# Tuning a minibinder against a bacterial nucleotidyltransferase domain

The surface this binder covers lies near the target's C-terminus, where a short hydrophobic strand leads into helical turns dotted with prolines. The target is a bacterial nucleotidyltransferase domain-containing protein, and the binder is an 84-residue miniprotein.

Target sequence: MTDRDRDIARQFKAVIERCGVPVVKLILYGSRARGDATDESDLDLMVVLESADPDFDEAVERVAWQVGFDSGIVVSTVVFTRDELEKSPLRCSPFVNTVQREGIAV

Starting binder: MIIVKIYNENSGDSEIFKFPDLPINYFEFDGVEFVAVLDKLGVYFVAAIDDDGEYVRSDPDGENTQTFEDADDGSIFHLEVYEQ

In silico complex, binder last:
Amino acid sequence: MTDRDRDIARQFKAVIERCGVPVVKLILYGSRARGDATDESDLDLMVVLESADPDFDEAVERVAWQVGFDSGIVVSTVVFTRDELEKSPLRCSPFVNTVQREGIAV
Amino acid sequence: MIIVKIYNENSGDSEIFKFPDLPINYFEFDGVEFVAVLDKLGVYFVAAIDDDGEYVRSDPDGENTQTFEDADDGSIFHLEVYEQ
Repeated sequence: MTDRDRDIARQFKAVIERCGVPVVKLILYGSRARGDATDESDLDLMVVLESADPDFDEAVERVAWQVGFDSGIVVSTVVFTRDELEKSPLRCSPFVNTVQREGIAV
Repeated sequence: MIIVKIYNENSGDSEIFKFPDLPINYFEFDGVEFVAVLDKLGVYFVAAIDDDGEYVRSDPDGENTQTFEDADDGSIFHLEVYEQ
């Protein structure tokens, strides 16, 4: 993960927090976290929220688009709640396990 | 529709389970409880459920395939999970 990748992810986090989105944590994953990314690679983010709301999902998508446009990189997001990761069968998702193993907290 | 094909290597038992388009589907095979789950990326996976009610992951071994080893008797279950 480059310093630029971290700065973009931190900008994304700060903006959604200012929109009132209840962020528990933000995790950068995928090729940029592994260190095998190209300039064309997506910036992949897992957004962990305290609670679910369609308005939060919309805000996450809107800010991802804007930050991606401003940065020249596609920002791709997936949204989970804390309860989904701790108390549901989704805690056993191979995808979730990979992000927990390879991801970098921002 | 979610299809789970399951085979117990140790017993030789096999079965095909068919579920409606629901994100979470419980089933039992050879005395082990399982749950077939559609994750948020549209990918299906199966988890086992232990005697305490805790979800135990199966190990992915291919795009649609997983393996689960039962800690109690060492039975090895091979699972294929996909949408039809």

All structures and effects on binding here are a prediction model's estimates, and none is measured.

The patch comprises the target's strand at Val78 to Phe80, the helical Glu84, and the stretch from Lys87 to Asn97. Every substitution is in the binder, and each variant is built on and compared with the incumbent, the best design so far.

## The binder's sheet and its neighboring loops

Changing Ala47 to Lys sharply decreases predicted affinity. Ala47 sits on a strand and rests against the target's Cys92, whereas the lysine variant has no reliable modelled placement. A long, charged side chain probably fits poorly where a methyl group meets a small, fairly nonpolar residue.

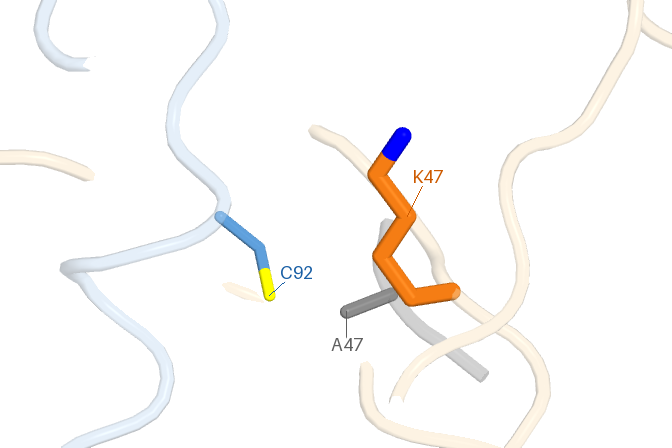
Ala47 to Lys beside Cys92, with the old side chain gray, the new one orange and target residues blue. Throughout, dashed lines are the polar contacts of just the one model drawn; only those that persist from model to model count as bonds in the text.

With Lys40 to Tyr, the design is far less likely to bind, by the model. This loop lysine hydrogen-bonds to the target's Val79 backbone, lies against Phe80 and forms a salt bridge with Glu84. Tyrosine cannot supply the positive charge, which may be why no convincing complex emerges.

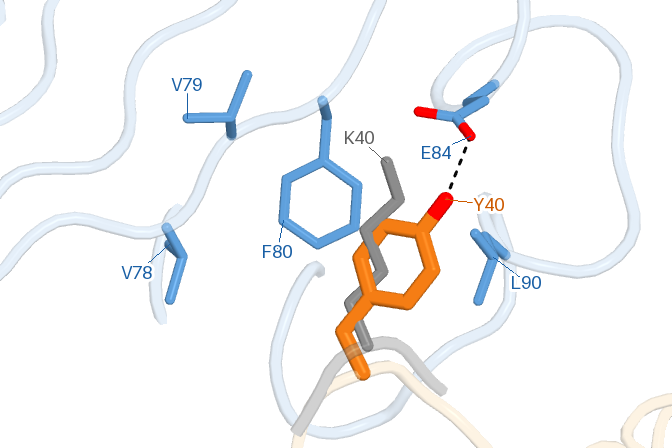
Lys40 to Tyr near the target's Val79, Phe80 and Glu84.

Combining Lys40 to Arg, Leu41 to Ala, Phe45 to Tyr and Arg57 to Pro is predicted to be severely damaging. Besides Lys40, this disturbs Leu41 against the target's Phe95, Phe45 across Cys92, Ser93 and Pro94, and Arg57 against Cys92. Arginine keeps the charge at 40, but with the whole placement now uncertain, it cannot be judged separately.

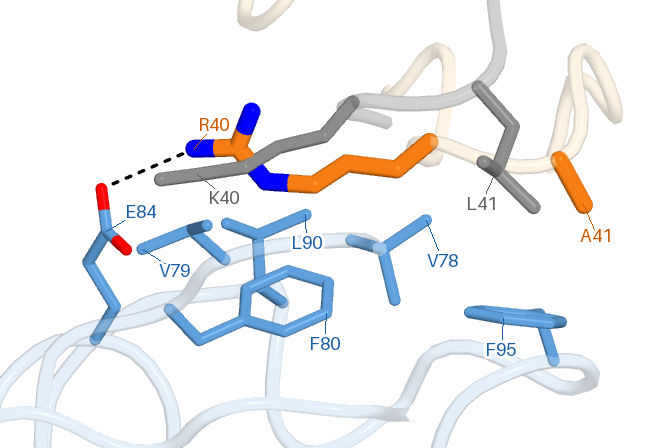
Lys40 to Arg and Leu41 to Ala, with the target's Phe80, Glu84 and Phe95.

For Leu41 to Ile, Phe45 to Thr, Tyr55 to Leu and Pro60 to Leu together, predicted affinity decreases steeply. Tyr55, on a strand, normally covers the target's Ser88 and Pro89 and makes a backbone hydrogen bond to Arg91, while Pro60 has no stable contact. Removing both aromatic rings could explain why the model cannot settle on a complex, though no substitution is isolated.

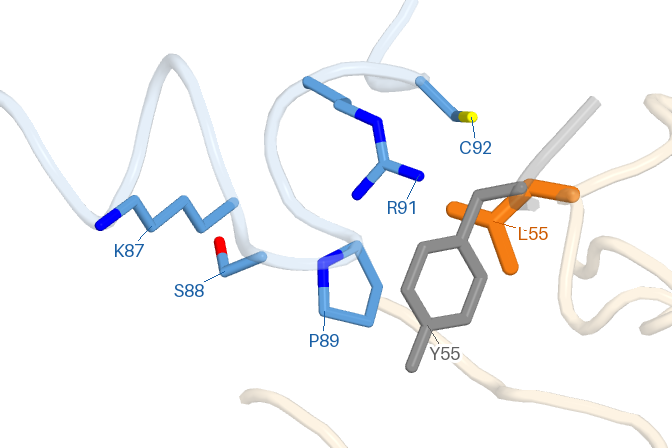
Tyr55 to Leu beside the target's Ser88, Pro89 and Arg91.

## Binder position 21 and the face over Pro89 to Asn97

Asp21 to Val brings a large increase in predicted affinity, and this variant becomes the incumbent. Neither residue at this loop position keeps contact with the target, although the binder's Lys40 now also reaches the target's Leu90. The contacts do little to explain so large a gain; an indirect effect on the binder's conformation or charge is possible.

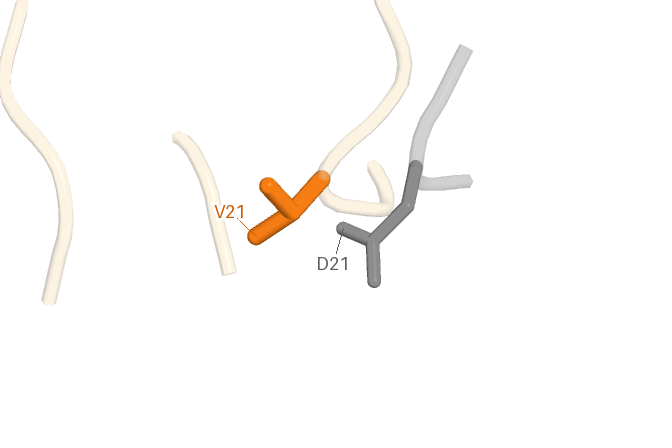
Asp21 to Val, with no target residue close enough to draw.

On the Val21 background, Ile24 to Val, Lys40 to Ser, Arg57 to Gln and Pro60 to Ala make binding much less likely, by the model. In the incumbent, Ile24 grazes the target's Pro89, Pro60 meets Pro94, and Arg57 contacts Cys92 and hydrogen-bonds to Asn97. The variant has no dependable placement. I suspect the serine, which is uncharged and probably too short to span the target's Val79 and Glu84.

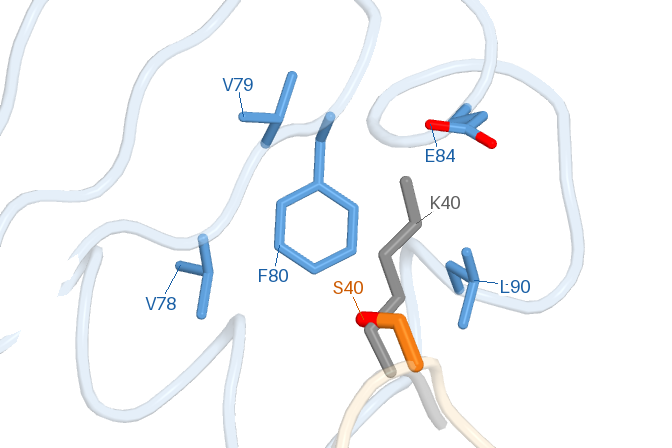
Lys40 to Ser facing the target's Val79, Phe80, Glu84 and Leu90.

The set Val37 to Leu, Asp39 to Tyr, Phe45 to Pro and Tyr55 to Asn is predicted to be very damaging. Val37 normally touches the target's Pro89, and Asp39 brushes Leu90, Ser93 and Phe95. The model no longer positions the binder convincingly. Both aromatic contacts are given up, and proline at 45 may also distort the strand, since it lacks a backbone NH.

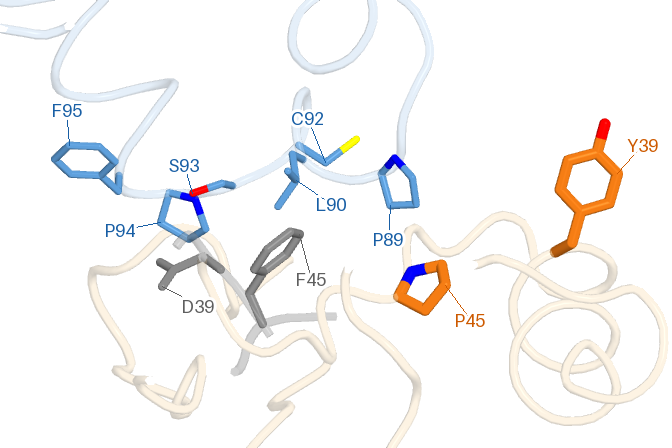
Phe45 to Pro and Asp39 to Tyr, overlaid on the incumbent's pose near the target's Leu90, Ser93 and Phe95.

When Ile24 to Val, Phe45 to Tyr, Ala47 to Ile and Arg57 to Tyr are combined, predicted affinity decreases greatly. The old residues at 45, 47 and 57 all meet the target's Cys92, and the new complex is too uncertain to interpret. Crowding around the cysteine is plausible, as is a cost for putting a hydroxyl into the largely nonpolar site at 45.

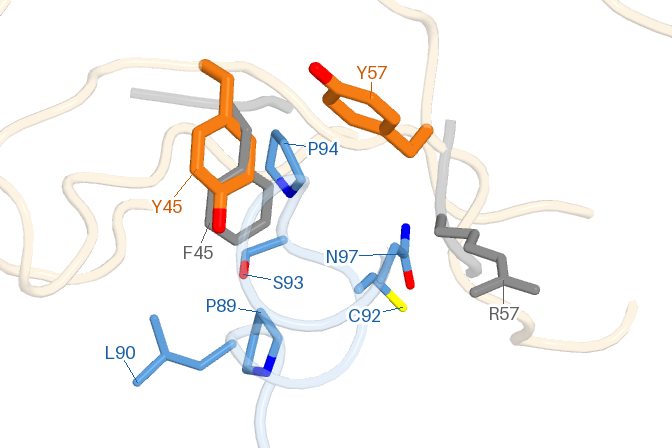
Phe45 to Tyr and Arg57 to Tyr near the target's Cys92, Pro94 and Asn97.

Asp39 to Gln, Phe45 to Met, Ala47 to Val and Tyr55 to Arg leave a design far less likely to bind in the model, with no trustworthy docking. Methionine is hydrophobic, but lacks the flat face that Phe45 presents to the target's Leu90 and Cys92 to Pro94. Arginine likewise removes the ring from the target's Pro89. Either could matter, as could the extra bulk at 47.

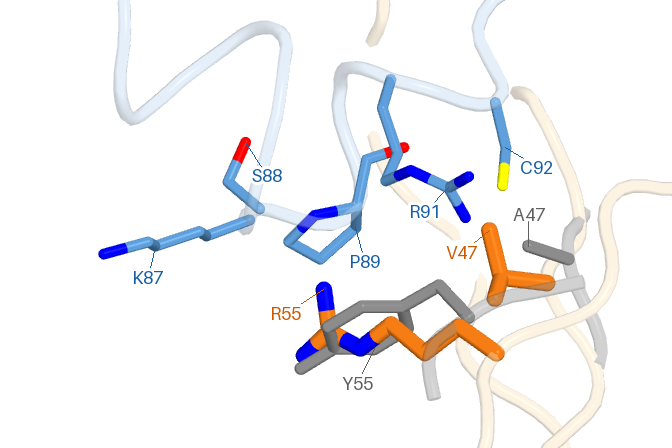
Tyr55 to Arg and Ala47 to Val, overlaid on the incumbent's pose by the target's Pro89 and Cys92.

## The rim by Pro89 and the central contacts

Together, Val21 to Lys, Leu22 to Lys, Ile24 to Leu and Val43 to Glu are predicted to be tolerated, without displacing the incumbent. Leu24 sits more fully against the target's Pro89 than isoleucine does, while positions 21, 22 and 43 have no lasting target contact before or after. Since lysine serves at 21 in this combination, the earlier gain may owe more to losing aspartate than to acquiring valine.

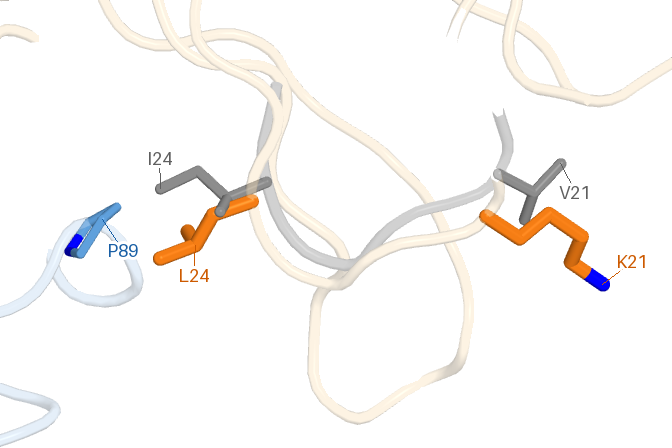
Ile24 to Leu and Val21 to Lys, shown with the target's Pro89.

Taking Asp39 to Gly, Ala47 to Glu, Tyr55 to His and Val56 to Met causes a large decrease in predicted affinity. Ala47 rests on the target's Cys92 and Val56 skims it, but the variant yields no credible complex. Glutamate may be too large and polar for that spot, and histidine may cover the target's Ser88 and Pro89 less well than tyrosine.

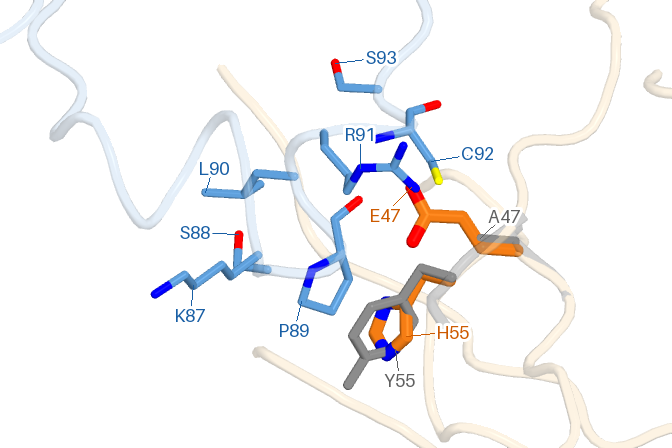
Tyr55 to His and Ala47 to Glu, overlaid on the incumbent's pose along the target's Ser88 to Cys92.

Val37 to Ala, Lys40 to His, Phe45 to Gln and Pro60 to Ala are, as a group, predicted to be highly damaging, and the placement becomes unreliable. Histidine is shorter than lysine and mostly neutral, so it is a doubtful partner for the target's Glu84. The other substitutions trim nonpolar surface that faces the target's Pro89 and Pro94, so the cause may be shared.

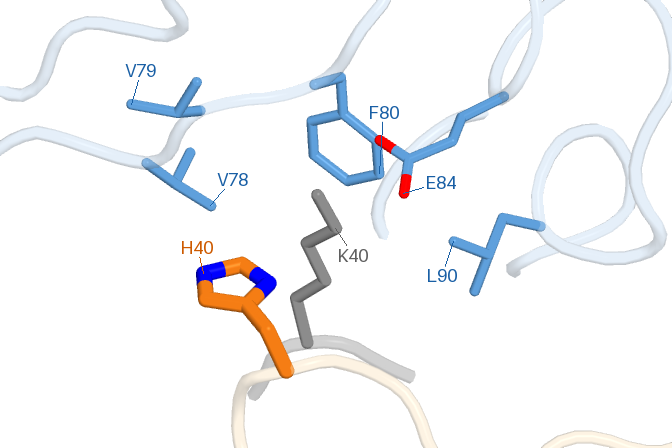
Lys40 to His, overlaid on the incumbent's pose near the target's Val79, Phe80 and Glu84.

Tyr7 to Arg leaves predicted affinity essentially unchanged, and the incumbent stays. Neither side chain on this first strand engages the target. The binder's Ile24 settles more fully against the target's Pro89, with no evident benefit.

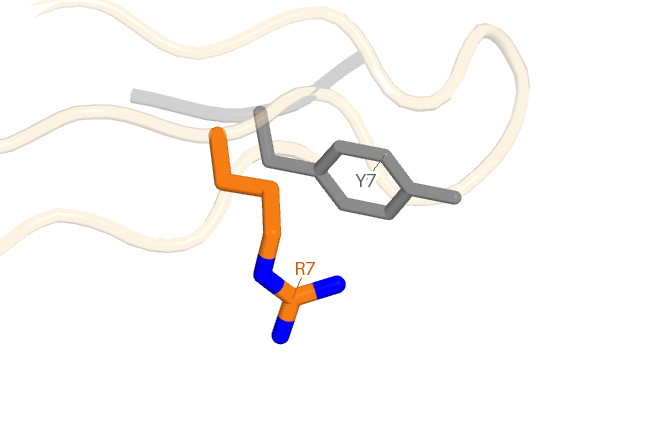
Tyr7 to Arg, with no target residue near enough to show.

## Side chains facing Glu84, Pro89 and Pro94

Lys40 to Ser alone makes the design much less likely to bind, by the model, and leaves its placement unresolved. Lysine lies along the target's Val78, Phe80 and Leu90 while making its bonds to Val79 and Glu84. Serine offers neither that reach nor that charge. This substitution would be enough to account for the loss in the earlier combination containing it.

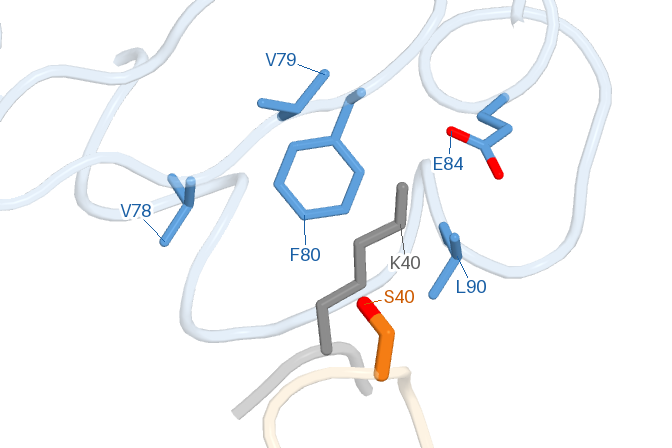
Lys40 to Ser with the target's Val78, Val79, Phe80, Glu84 and Leu90.

With only Tyr55 to Met, predicted affinity decreases drastically and no clear binding arrangement remains. Methionine could in principle keep the backbone hydrogen bond to the target's Arg91, so the likelier loss is the ring over Ser88 and Pro89. Aromatic faces often stack well against proline, and a flexible chain imitates that poorly.

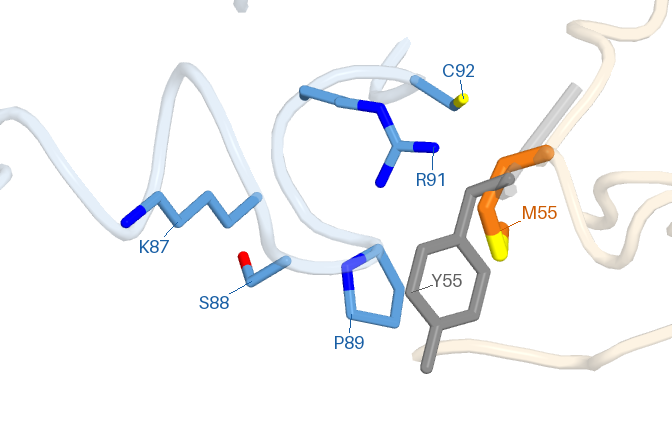
Tyr55 to Met next to the target's Ser88, Pro89 and Arg91.

Pro60 to Gly is predicted to be tolerated, with no gain over the incumbent. Glycine gives up the contact with the target's Pro94, but the binder's neighboring Asp61 takes it over. This loop seems able to adjust without the proline.

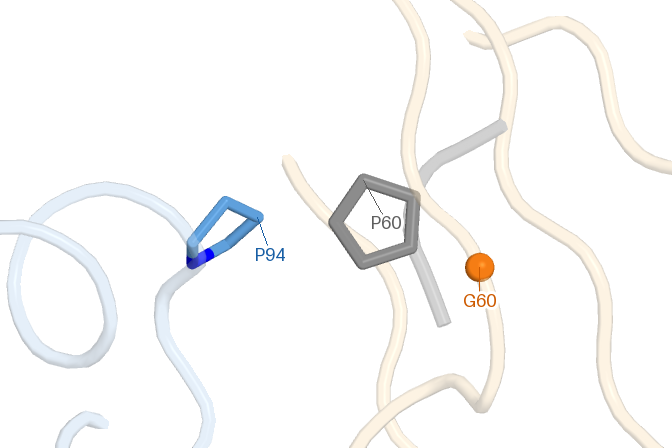
Pro60 to Gly beside the target's Pro94.

For Phe45 to Gly, the predicted effect is severely damaging. The ring that spans the target's Leu90, Cys92, Ser93 and Pro94 disappears, and the model cannot place the binder with any certainty. Lost nonpolar contact is the obvious inference, although glycine may also weaken the strand.

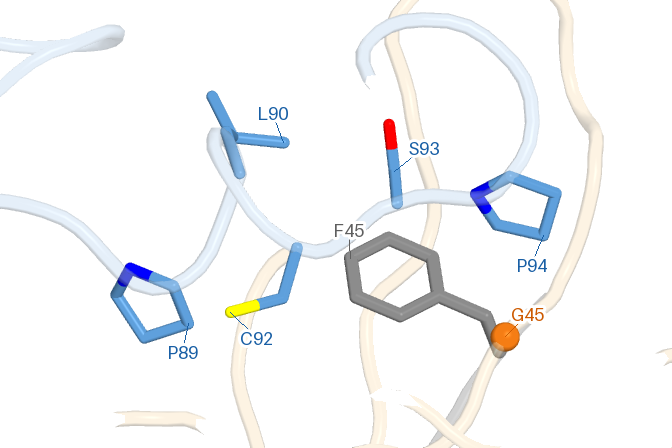
Phe45 to Gly facing the target's Leu90, Cys92, Ser93 and Pro94.

## The loop by Phe95 and the outlying strands

With Leu41 to Ile, Ser58 to Ala, Pro60 to Ala and Val81 to Ala, predicted affinity increases, and all four enter the incumbent. Ile41 keeps the contact with the target's Phe95 and Ala60 keeps the one with Pro94, while binder positions 58 and 81 make no steady contact. The binder's Asp39 gains a hydrogen bond to the target's Ser93, which may contribute, but no single substitution can take the credit. Ile41 and Ala60 both appear in earlier losing combinations, so those losses probably come from their companions.

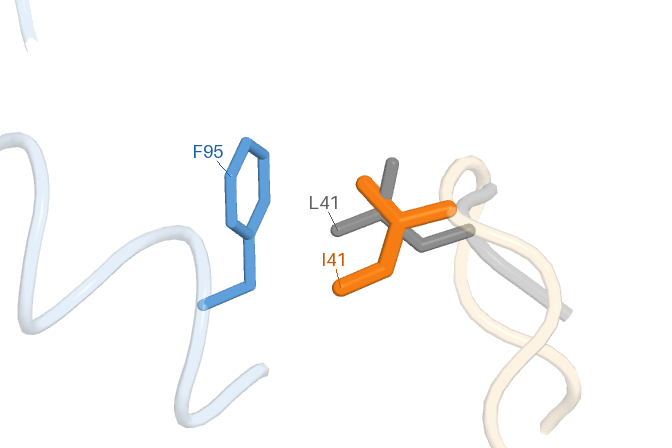
Leu41 to Ile against the target's Phe95.

Val32 to Glu makes the design about as likely to bind as before, by the model, and is not carried forward. Neither residue at this strand position holds a target contact, which presumably explains why the added charge matters so little.

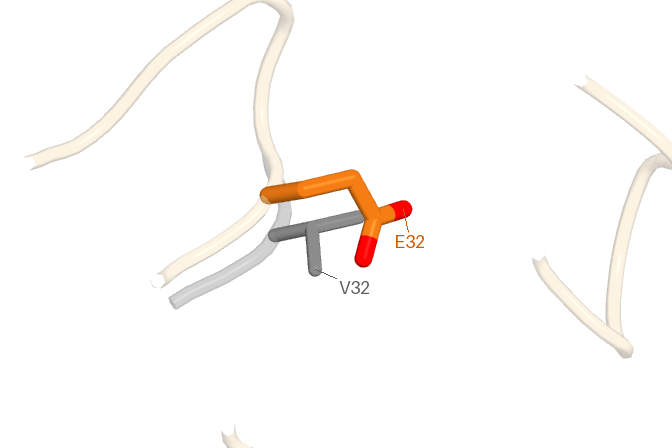
Val32 to Glu, with no target residue close enough to appear.

## What the target wants from a binder

The best design overall carries Asp21 to Val, Leu41 to Ile, Ser58 to Ala, Pro60 to Ala and Val81 to Ala. Its predicted affinity is far above the starting design's, and its interface is modelled with confidence.

Final binder: MIIVKIYNENSGDSEIFKFPVLPINYFEFDGVEFVAVLDKIGVYFVAAIDDDGEYVRADADGENTQTFEDADDGSIFHLEAYEQ

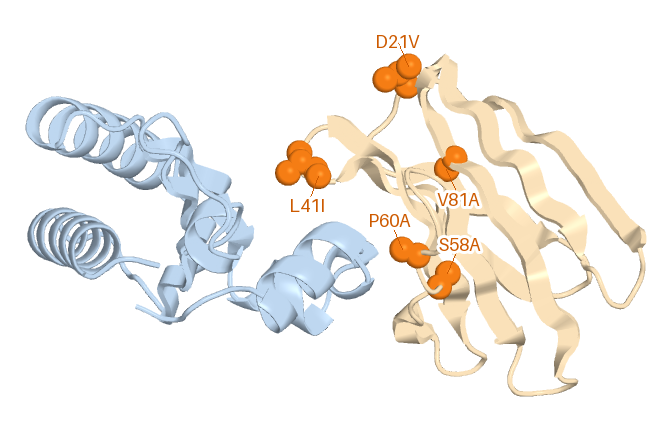
The final complex, with the target pale blue, the binder pale orange and side chains that differ from the start as orange spheres.

The predictions favor a long, positive side chain at binder position 40, where lysine links the target's Val79 backbone and Glu84 while lying against Phe80 and Leu90. They also favor two aromatic rings: Phe45 across the target's Leu90 and Cys92 to Pro94, and Tyr55 over its Ser88 and Pro89. Position 47 appears to need a small residue against the target's Cys92. Single substitutions support all four preferences, though many alternatives, including Arg40 and Tyr45, appear only in combinations.

Around this core, the favored design has branched hydrophobic residues at 37 and 41 for the target's Pro89 and Phe95, Asp39 bonding to its Ser93, and Arg57 reaching its Cys92 and Asn97. None of these is tested alone. Position 60 is permissive, accepting proline, glycine or alanine.

By the model, the things to avoid are shortening or neutralizing Lys40, stripping either aromatic ring, and putting bulk or charge at 47. Aspartate at 21 is also disfavored, even though that position makes no steady contact with the target.